# Nanobody design against Immunity protein 53

A tryptophan, with its broad indole ring, sits in a helix near the N terminus of the bacterial Immunity protein 53, the target of this nanobody design run. All structures and binding outcomes here were predicted by computer, and none was measured.

Target sequence: MKNFQWLENWYESHHDGDWEHTYGIRIETIDNPGWKIEIDIAETKFENLEQIFCLIENNENDWHGIEIKNKKYTAVGDIKKLDFLIGKFRNIISTFSKKIIVAFEE

Starting nanobody: EVQLVESGGGQVETGGSLRLSCQASGSIDEINRIAWFRQRPGKEREFVATIRLYNDKATYGSSVKGRFTISRDNAKSTVYLQMNSLKPEDTAVYYCYAVSPDSVSWGQGTQVTVSS

The two are predicted to dock like this:
Amino acid sequence: MKNFQWLENWYESHHDGDWEHTYGIRIETIDNPGWKIEIDIAETKFENLEQIFCLIENNENDWHGIEIKNKKYTAVGDIKKLDFLIGKFRNIISTFSKKIIVAFEE
Amino acid sequence: EVQLVESGGGQVETGGSLRLSCQASGSIDEINRIAWFRQRPGKEREFVATIRLYNDKATYGSSVKGRFTISRDNAKSTVYLQMNSLKPEDTAVYYCYAVSPDSVSWGQGTQVTVSS
């Protein structure tokens, strides 16, 4: 499944006639240049995820930063990173689901 | 992959009640919400009720609010639709619907017929 289609399914799995009036997904360009993605995780089973802002910068054309704080995934990256930043969110969600299951079984 | 099996449909007189069940099996741990939709004769599928599995928050279509209640039984992976004060316009095939980021699943449907 492509990352953008997965993100569409993420939104579908959470809109219920009420949630989407407060929460959602925002994608915009930024002045670095690059992309910024914000994805609300409030009132989902992931809402207590936290990740301190982590910047990875290989050079001025290859960089990204990710944070989970205040029930929101916030990610930034260079002009080639839009699909990558969506993929990072997808991986975090998938990994967290598996980690919780394993932790409860131990 | 998630499989959904509806049951509890049938025929009832106006003012009567029915309880529909939707039993989920397979990869159910990733389901974020379950819903009921219905298709009335000659109409498109319409939303009836949904439950968010994280906190059991329920939301209803305007035509059924106050008459229908969605709930679930965690022990059996089952979601229910209690339908009270039924009307002839509630006659439809009722479908269970489960959604996760990785997949969506529909049940085969169960017929509800409300006689005058």
């Amino acid at each position: 499944m492509k990352n953008f289609q997965w993100l569409e399914n993420w939104y579908e799995s959470h809109h219920d006639g009420d949630w989407e009036h407060t929460y959602g997904i925002r994608i915009e360009t930024i002045d670095n240049p690059g992309w910024k993605i914000e994805i609300d995780i409030a009132e989902t089973k992931f809402e207590n995820l936290e990740q301190i802002f982590c910047l990875i910068e290989n050079n001025e054309n290859d960089w990204h930063g990710i944070e989970i704080k205040n029930k929101k995934y916030t990610a930034v990256g260079d002009i080639k990173k839009l699909d990558f930043l969506i993929g990072k969110f997808r991986n975090i969600i998938s990994t967290f689901s598996k980690k919780i299951i394993v932790a409860f079984e131990e | 992959e998630v499989q959904l099996v509806e049951s509890g449909g049938g025929q009832v007189e106006t003012g009567g009640s029915l309880r529909l069940s939707c039993q989920a099996s397979g990869s159910i741990d990733e389901i974020n919400r379950i819903a009921w939709f219905r298709q009335r004769p000659g109409k498109e599928r319409e939303f009836v009720a949904t439950i968010r599995l994280y906190n059991d928050k329920a939301t209803y279509g305007s035509s059924v609010k106050g008459r229908f209640t969605i709930s679930r039984d965690n022990a059996k992976s089952t979601v229910y639709l209690q339908m009270n004060s039924l009307k002839p316009e509630d006659t439809a095939v009722y479908y269970c619907y489960a959604v996760s980021p990785d997949s969506v699943s529909w049940g085969q449907g169960t017929q509800v017929t409300v006689s005058s």

Residues are numbered sequentially along each chain, without an antibody numbering scheme. Each round was compared with the parent sequence, meaning the best design up to that point.

## CDR1 and CDR3 at the N-terminal helix

Round 1 changed the binder's N to D at position 32 in CDR1 and V to I at position 99 in CDR3. Computed binding went up sharply. The starting nanobody had no reliable placement on the target, but now D32 hydrogen-bonded to target S13 and lay against it and H14, while I99 rested on target E12 and S13. A carboxylate readily accepts a bond from serine, and isoleucine offers more packing surface than valine, so either may have helped. Both mutations were carried forward.

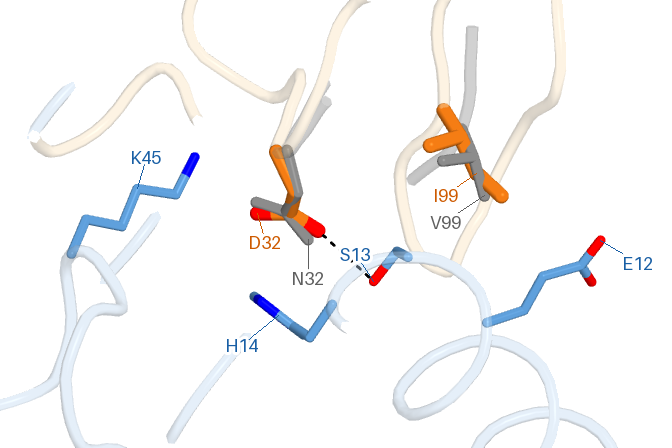
N to D at position 32 and V to I at position 99 near target E12, S13, H14 and K45, with old side chains gray, new ones orange and target residues blue. Each close-up shows one of several predicted models, with close polar atoms joined by dashes; the text counts only contacts that most of the models share.

## The three CDRs across the helix and adjoining loops

In round 2, R to Q at position 33 and Y to D at position 54 sent computed binding far down. Binder R33 had hydrogen-bonded to the backbone of target E12, S13 and H15. In CDR2, Y54 had covered target E43, T44, K45 and E47 and bonded to E47. The variant could not be placed reliably and was dropped. Glutamine may have lacked the reach, or aspartate may have been repelled by the acidic loop.

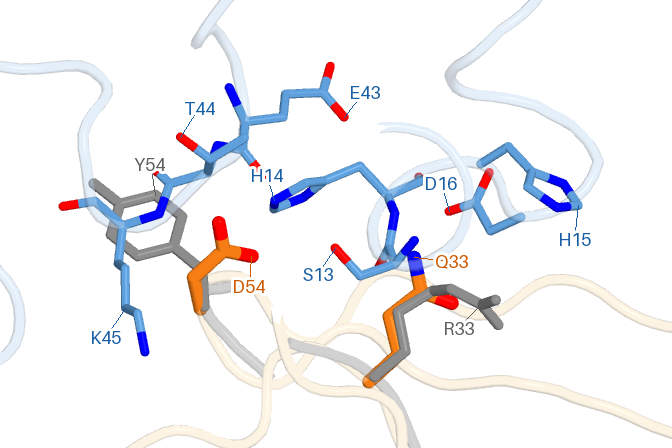
R to Q at position 33 and Y to D at position 54, overlaid on the earlier pose, near target S13 to D16 and E43 to K45.

Round 3 combined R to S at position 52 with D to T at position 102. Computed binding went down steeply, leaving no dependable binding mode, and the parent sequence stayed. Binder R52 had formed a salt bridge with target D16, bonded to the backbone of H14 and E43, and leaned on W19. Binder D102 had only grazed target W6 and R90. Shortening the arginine was the more visible loss, but neither mutation was tested alone.

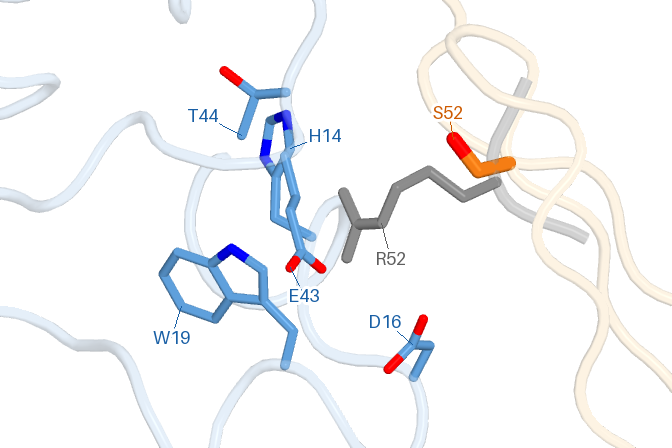
R to S at position 52 among target H14, D16, W19, E43 and T44.

With S to N at position 100 and D to L at position 102, round 4 also took computed binding far down. These CDR3 residues had made only glancing contact, S100 with target S13 and D102 with target W6 and R90. Those contacts did not explain why the variant lost its defined position, and it was discarded.

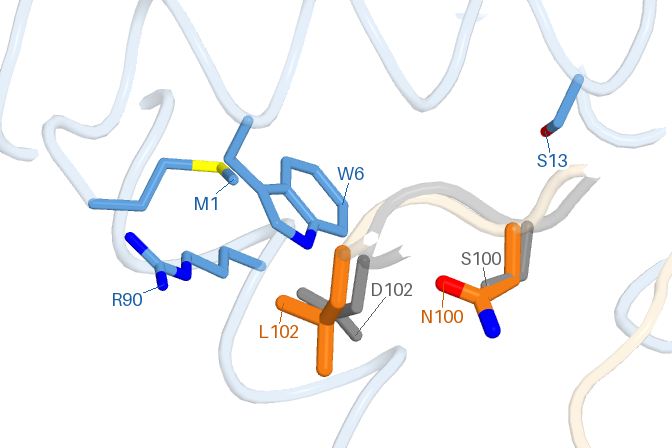
S to N at position 100 and D to L at position 102 near target M1, W6, S13 and R90.

Round 5 tried I to Q at position 99, and computed binding went down heavily. The isoleucine had rested on target E12 and S13, whereas the glutamine variant had no trustworthy placement. This suggested that a branched, nonpolar side chain fitted the helix better than a flexible amide, even beside polar residues. Binder I99 stayed.

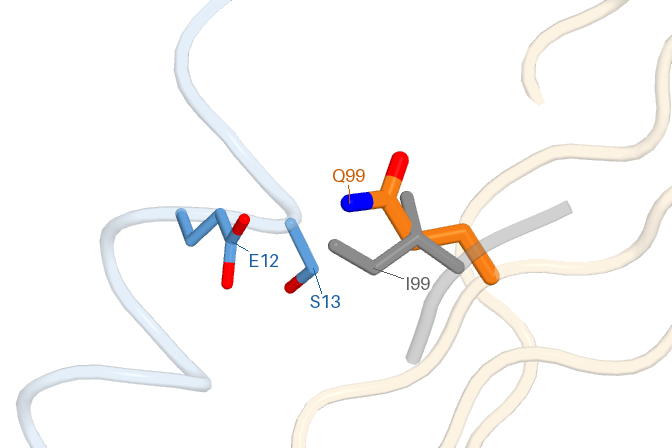
I to Q at position 99 beside target E12 and S13.

## CDR1 and CDR2 at the charged loops

Round 6 made two CDR1 mutations, D to E at position 29 and I to F at position 31. Computed binding went up, and both were kept. Position 29 retained its backbone hydrogen bond to target K45 but stopped touching target F104, while position 31 still only brushed K45. Elsewhere, binder Y97 gained a hydrogen bond to target E12, and some contacts with target E43 and I101 disappeared. The local contacts offered no clear reason for the gain.

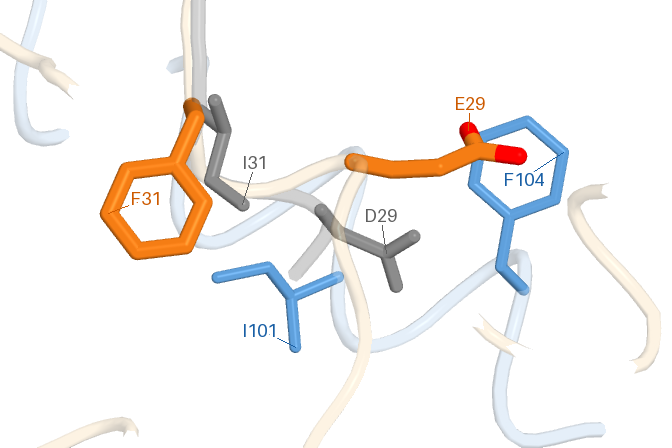
D to E at position 29 and I to F at position 31, with target I101 and F104.

In round 7, E to D at position 29 came with R to N at position 52. Computed binding went far down, and the variant, which had no credible placement, was set aside. Binder E29 had bonded through its backbone to target K45, and R52 had engaged target H14, D16, W19 and E43. Since an earlier parent sequence had tolerated D29, the short, neutral asparagine was the likelier cause.

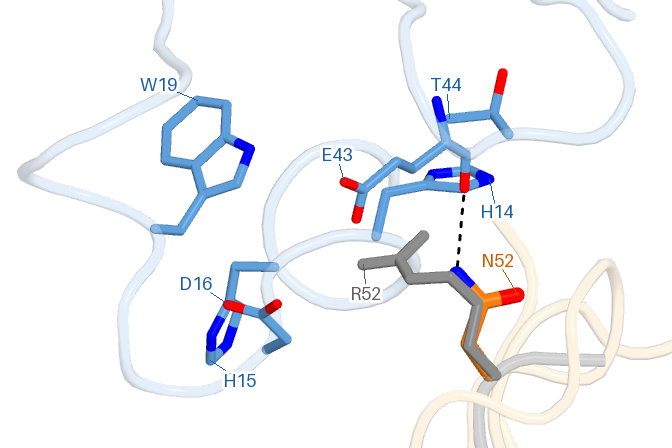
R to N at position 52 among target H14, D16, W19 and E43.

Round 8 changed N to R at position 55 in CDR2, and computed binding went up. The asparagine had scarcely reached target E43. Arginine lay against target W19 and formed salt bridges with D16 and E43, so its length and positive charge probably suited this acidic patch. Binder R52 and K57 also settled against target D16, although D32 lost its hydrogen bond to target S13. R55 joined the parent sequence.

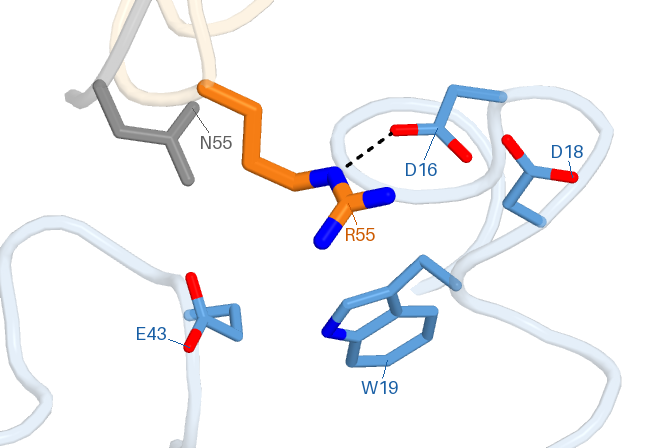
N to R at position 55 with target D16, D18, W19 and E43.

## CDR3 along the helix face

Round 9 paired S to T at position 103 with V to K at position 104, and computed binding held about level. Position 103 made no lasting contact in either form. Where valine had skimmed target N9, lysine hydrogen-bonded to it and formed a salt bridge with target E12. Losses elsewhere, including the bridge from binder R52 to target D16, may have offset these gains. Neither mutation was kept.

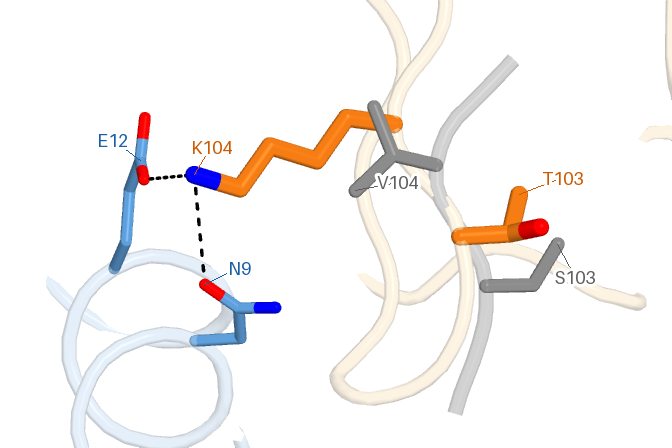
S to T at position 103 and V to K at position 104 near target N9 and E12.

S to N at position 100, alone in round 10, left computed binding essentially unchanged and was not adopted. Both side chains lightly touched target N9 and S13. This pointed to leucine at binder position 102 as the problem in round 4, although the parent sequence had changed since then.

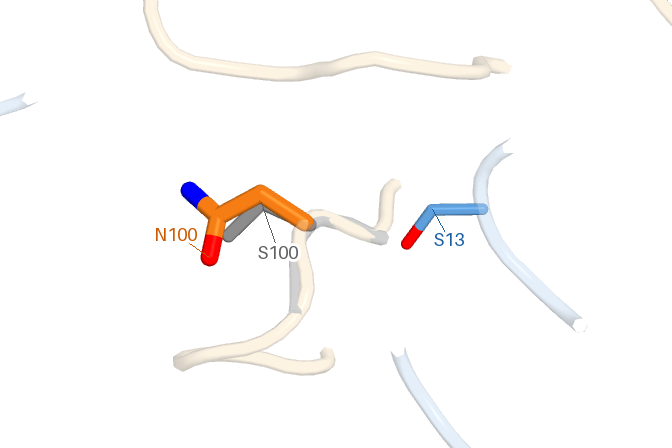
S to N at position 100 beside target S13.

Round 11 changed Y to R at position 97. Computed binding went down, so tyrosine stayed. Its hydrogen bond to target E12 had been exchanged for a salt bridge with the same residue. A charge pair does not always repay the cost of shedding water and fixing a flexible side chain, and the rigid ring may have supported CDR3 better.

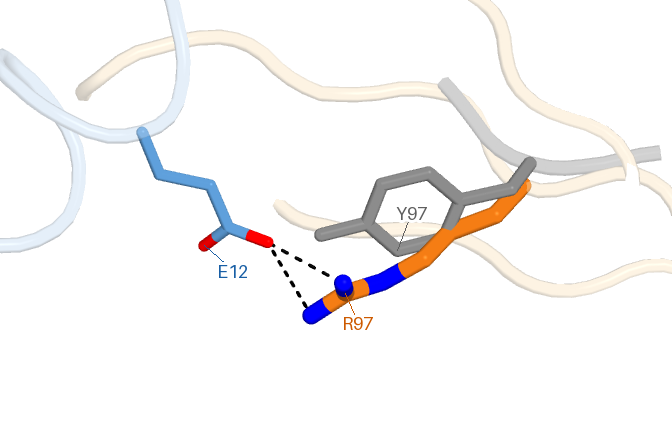
Y to R at position 97 beside target E12.

## The acidic patch and its neighbours

In round 12, R to Y at position 55 and K to N at position 57 drove computed binding far down. Tyrosine lay on target E43 and T44 and bonded to the backbone of T44 and K45, but arginine's bridges to target D16 and E43 were gone. Binder K57 had bridged to target D18 and bonded to the D16 backbone, whereas asparagine hardly reached D16. Removing positive charge opposite these carboxylates was the likely cost, and the pair was rejected.

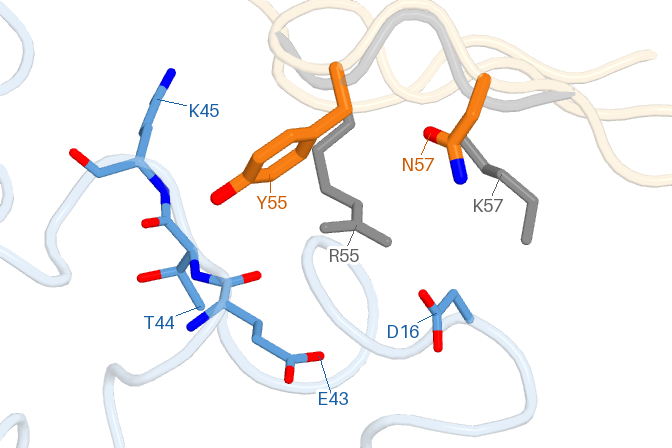
R to Y at position 55 and K to N at position 57, with the old binder overlaid on the new pose, near target D16, E43, T44 and K45.

Round 13 introduced D to L at position 32 and Y to L at position 97. Computed binding went down sharply. Binder L32 touched target S13, K45 and F46 but could not replace aspartate's salt bridge to K45. Binder L97 lost the hydrogen bond to target E12 and found no stable partner. Either polar loss could have mattered, and neither leucine was retained.

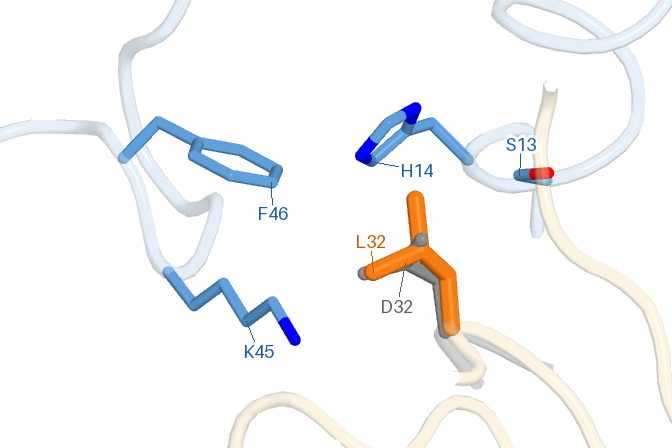
D to L at position 32 among target S13, H14, K45 and F46.

Round 14 tested Y to F at position 54 with K to R at position 57, and computed binding went down. Phenylalanine still covered target E43 to K45 but lacked the hydroxyl that had bonded to E47. Arginine bridged to target D16 in place of D18 and gave up lysine's hydrogen bond to the D16 backbone. Preserving the ring and the charge was apparently not enough, so the parent sequence stood.

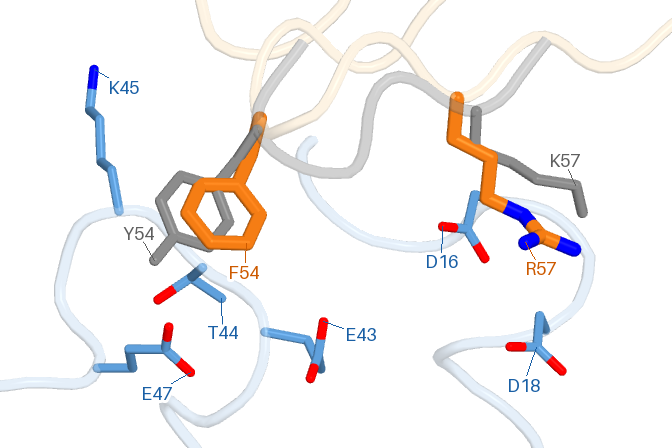
Y to F at position 54 and K to R at position 57 near target D16, D18, E43 to K45 and E47.

Round 15 brought E to I at position 30 and R to M at position 52. Computed binding went up, and both were carried forward. Binder I30 kept the contact with target I101, plausibly a better match for a nonpolar side chain, and added a backbone hydrogen bond to target K45. M52 lay against target H14 and D16 without arginine's polar bonds, while binder R55 took over bonding to the backbone of target H14 and E43. That handover, along with methionine's length, may explain why this replacement was tolerated when the serine and asparagine variants, which lacked R55, fared badly.

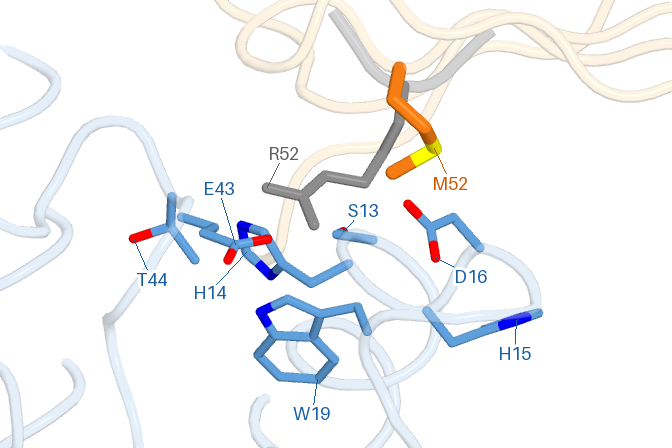
R to M at position 52 among target H14, D16, W19 and E43.

## CDR3 at the tryptophans

In round 16, P to M at position 101 and V to S at position 104 sent computed binding far down. Proline had nestled against target W6, W10 and S13, with a backbone hydrogen bond to W6. Methionine touched both tryptophans and target F46 but lost that bond, and S104 lost valine's faint contact with target N9. Bonds from binder Y97 to target E12 and binder D102 to target S94 also vanished, suggesting that proline had held the loop in shape. Neither mutation was kept.

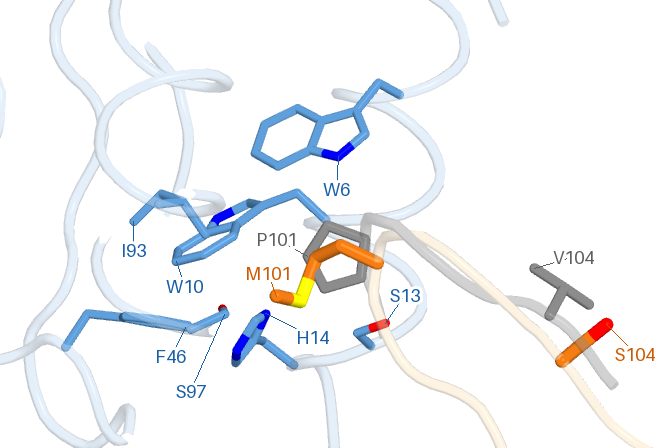
P to M at position 101 and V to S at position 104, with target W6, W10, S13 and F46.

## The whole interface

The best design came from round 15 and also carried the mutations of rounds 1, 6 and 8. Its computed binding was far above that of the start, and its interface was predicted with confidence.

Final nanobody: EVQLVESGGGQVETGGSLRLSCQASGSIEIFDRIAWFRQRPGKEREFVATIMLYRDKATYGSSVKGRFTISRDNAKSTVYLQMNSLKPEDTAVYYCYAISPDSVSWGQGTQVTVSS

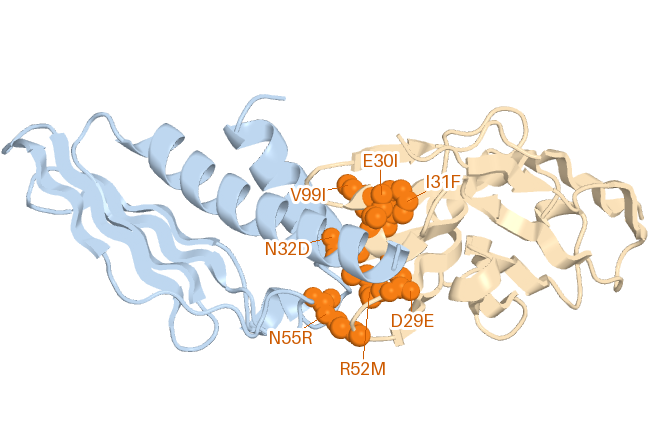
The final complex, with the target pale blue, the binder pale orange and side chains that differ from the start as orange spheres.

In CDR2, the predictions favored long, positive side chains facing the target's acidic patch of D16, D18 and E43, most clearly arginine at binder position 55, alongside lysine at 57. They also favored tyrosine at 54, bonding to target E47, and a long side chain at 52, where methionine served with R55 present.

Along the target helix, they favored binder Y97 and a nonpolar I99, each supported by a single-mutation round. Evidence from paired mutations supported binder D32 beside target K45, binder R33 against the target backbone, binder I30 on target I101, and binder P101 and D102 by target W6.

The predictions disfavored variants that shortened binder position 52, removed the charges at 55 and 57, put glutamine at 99 or replaced polar anchors with leucine. New salt bridges to target E12 brought no predicted gain, so positive charge appeared best placed at the acidic patch.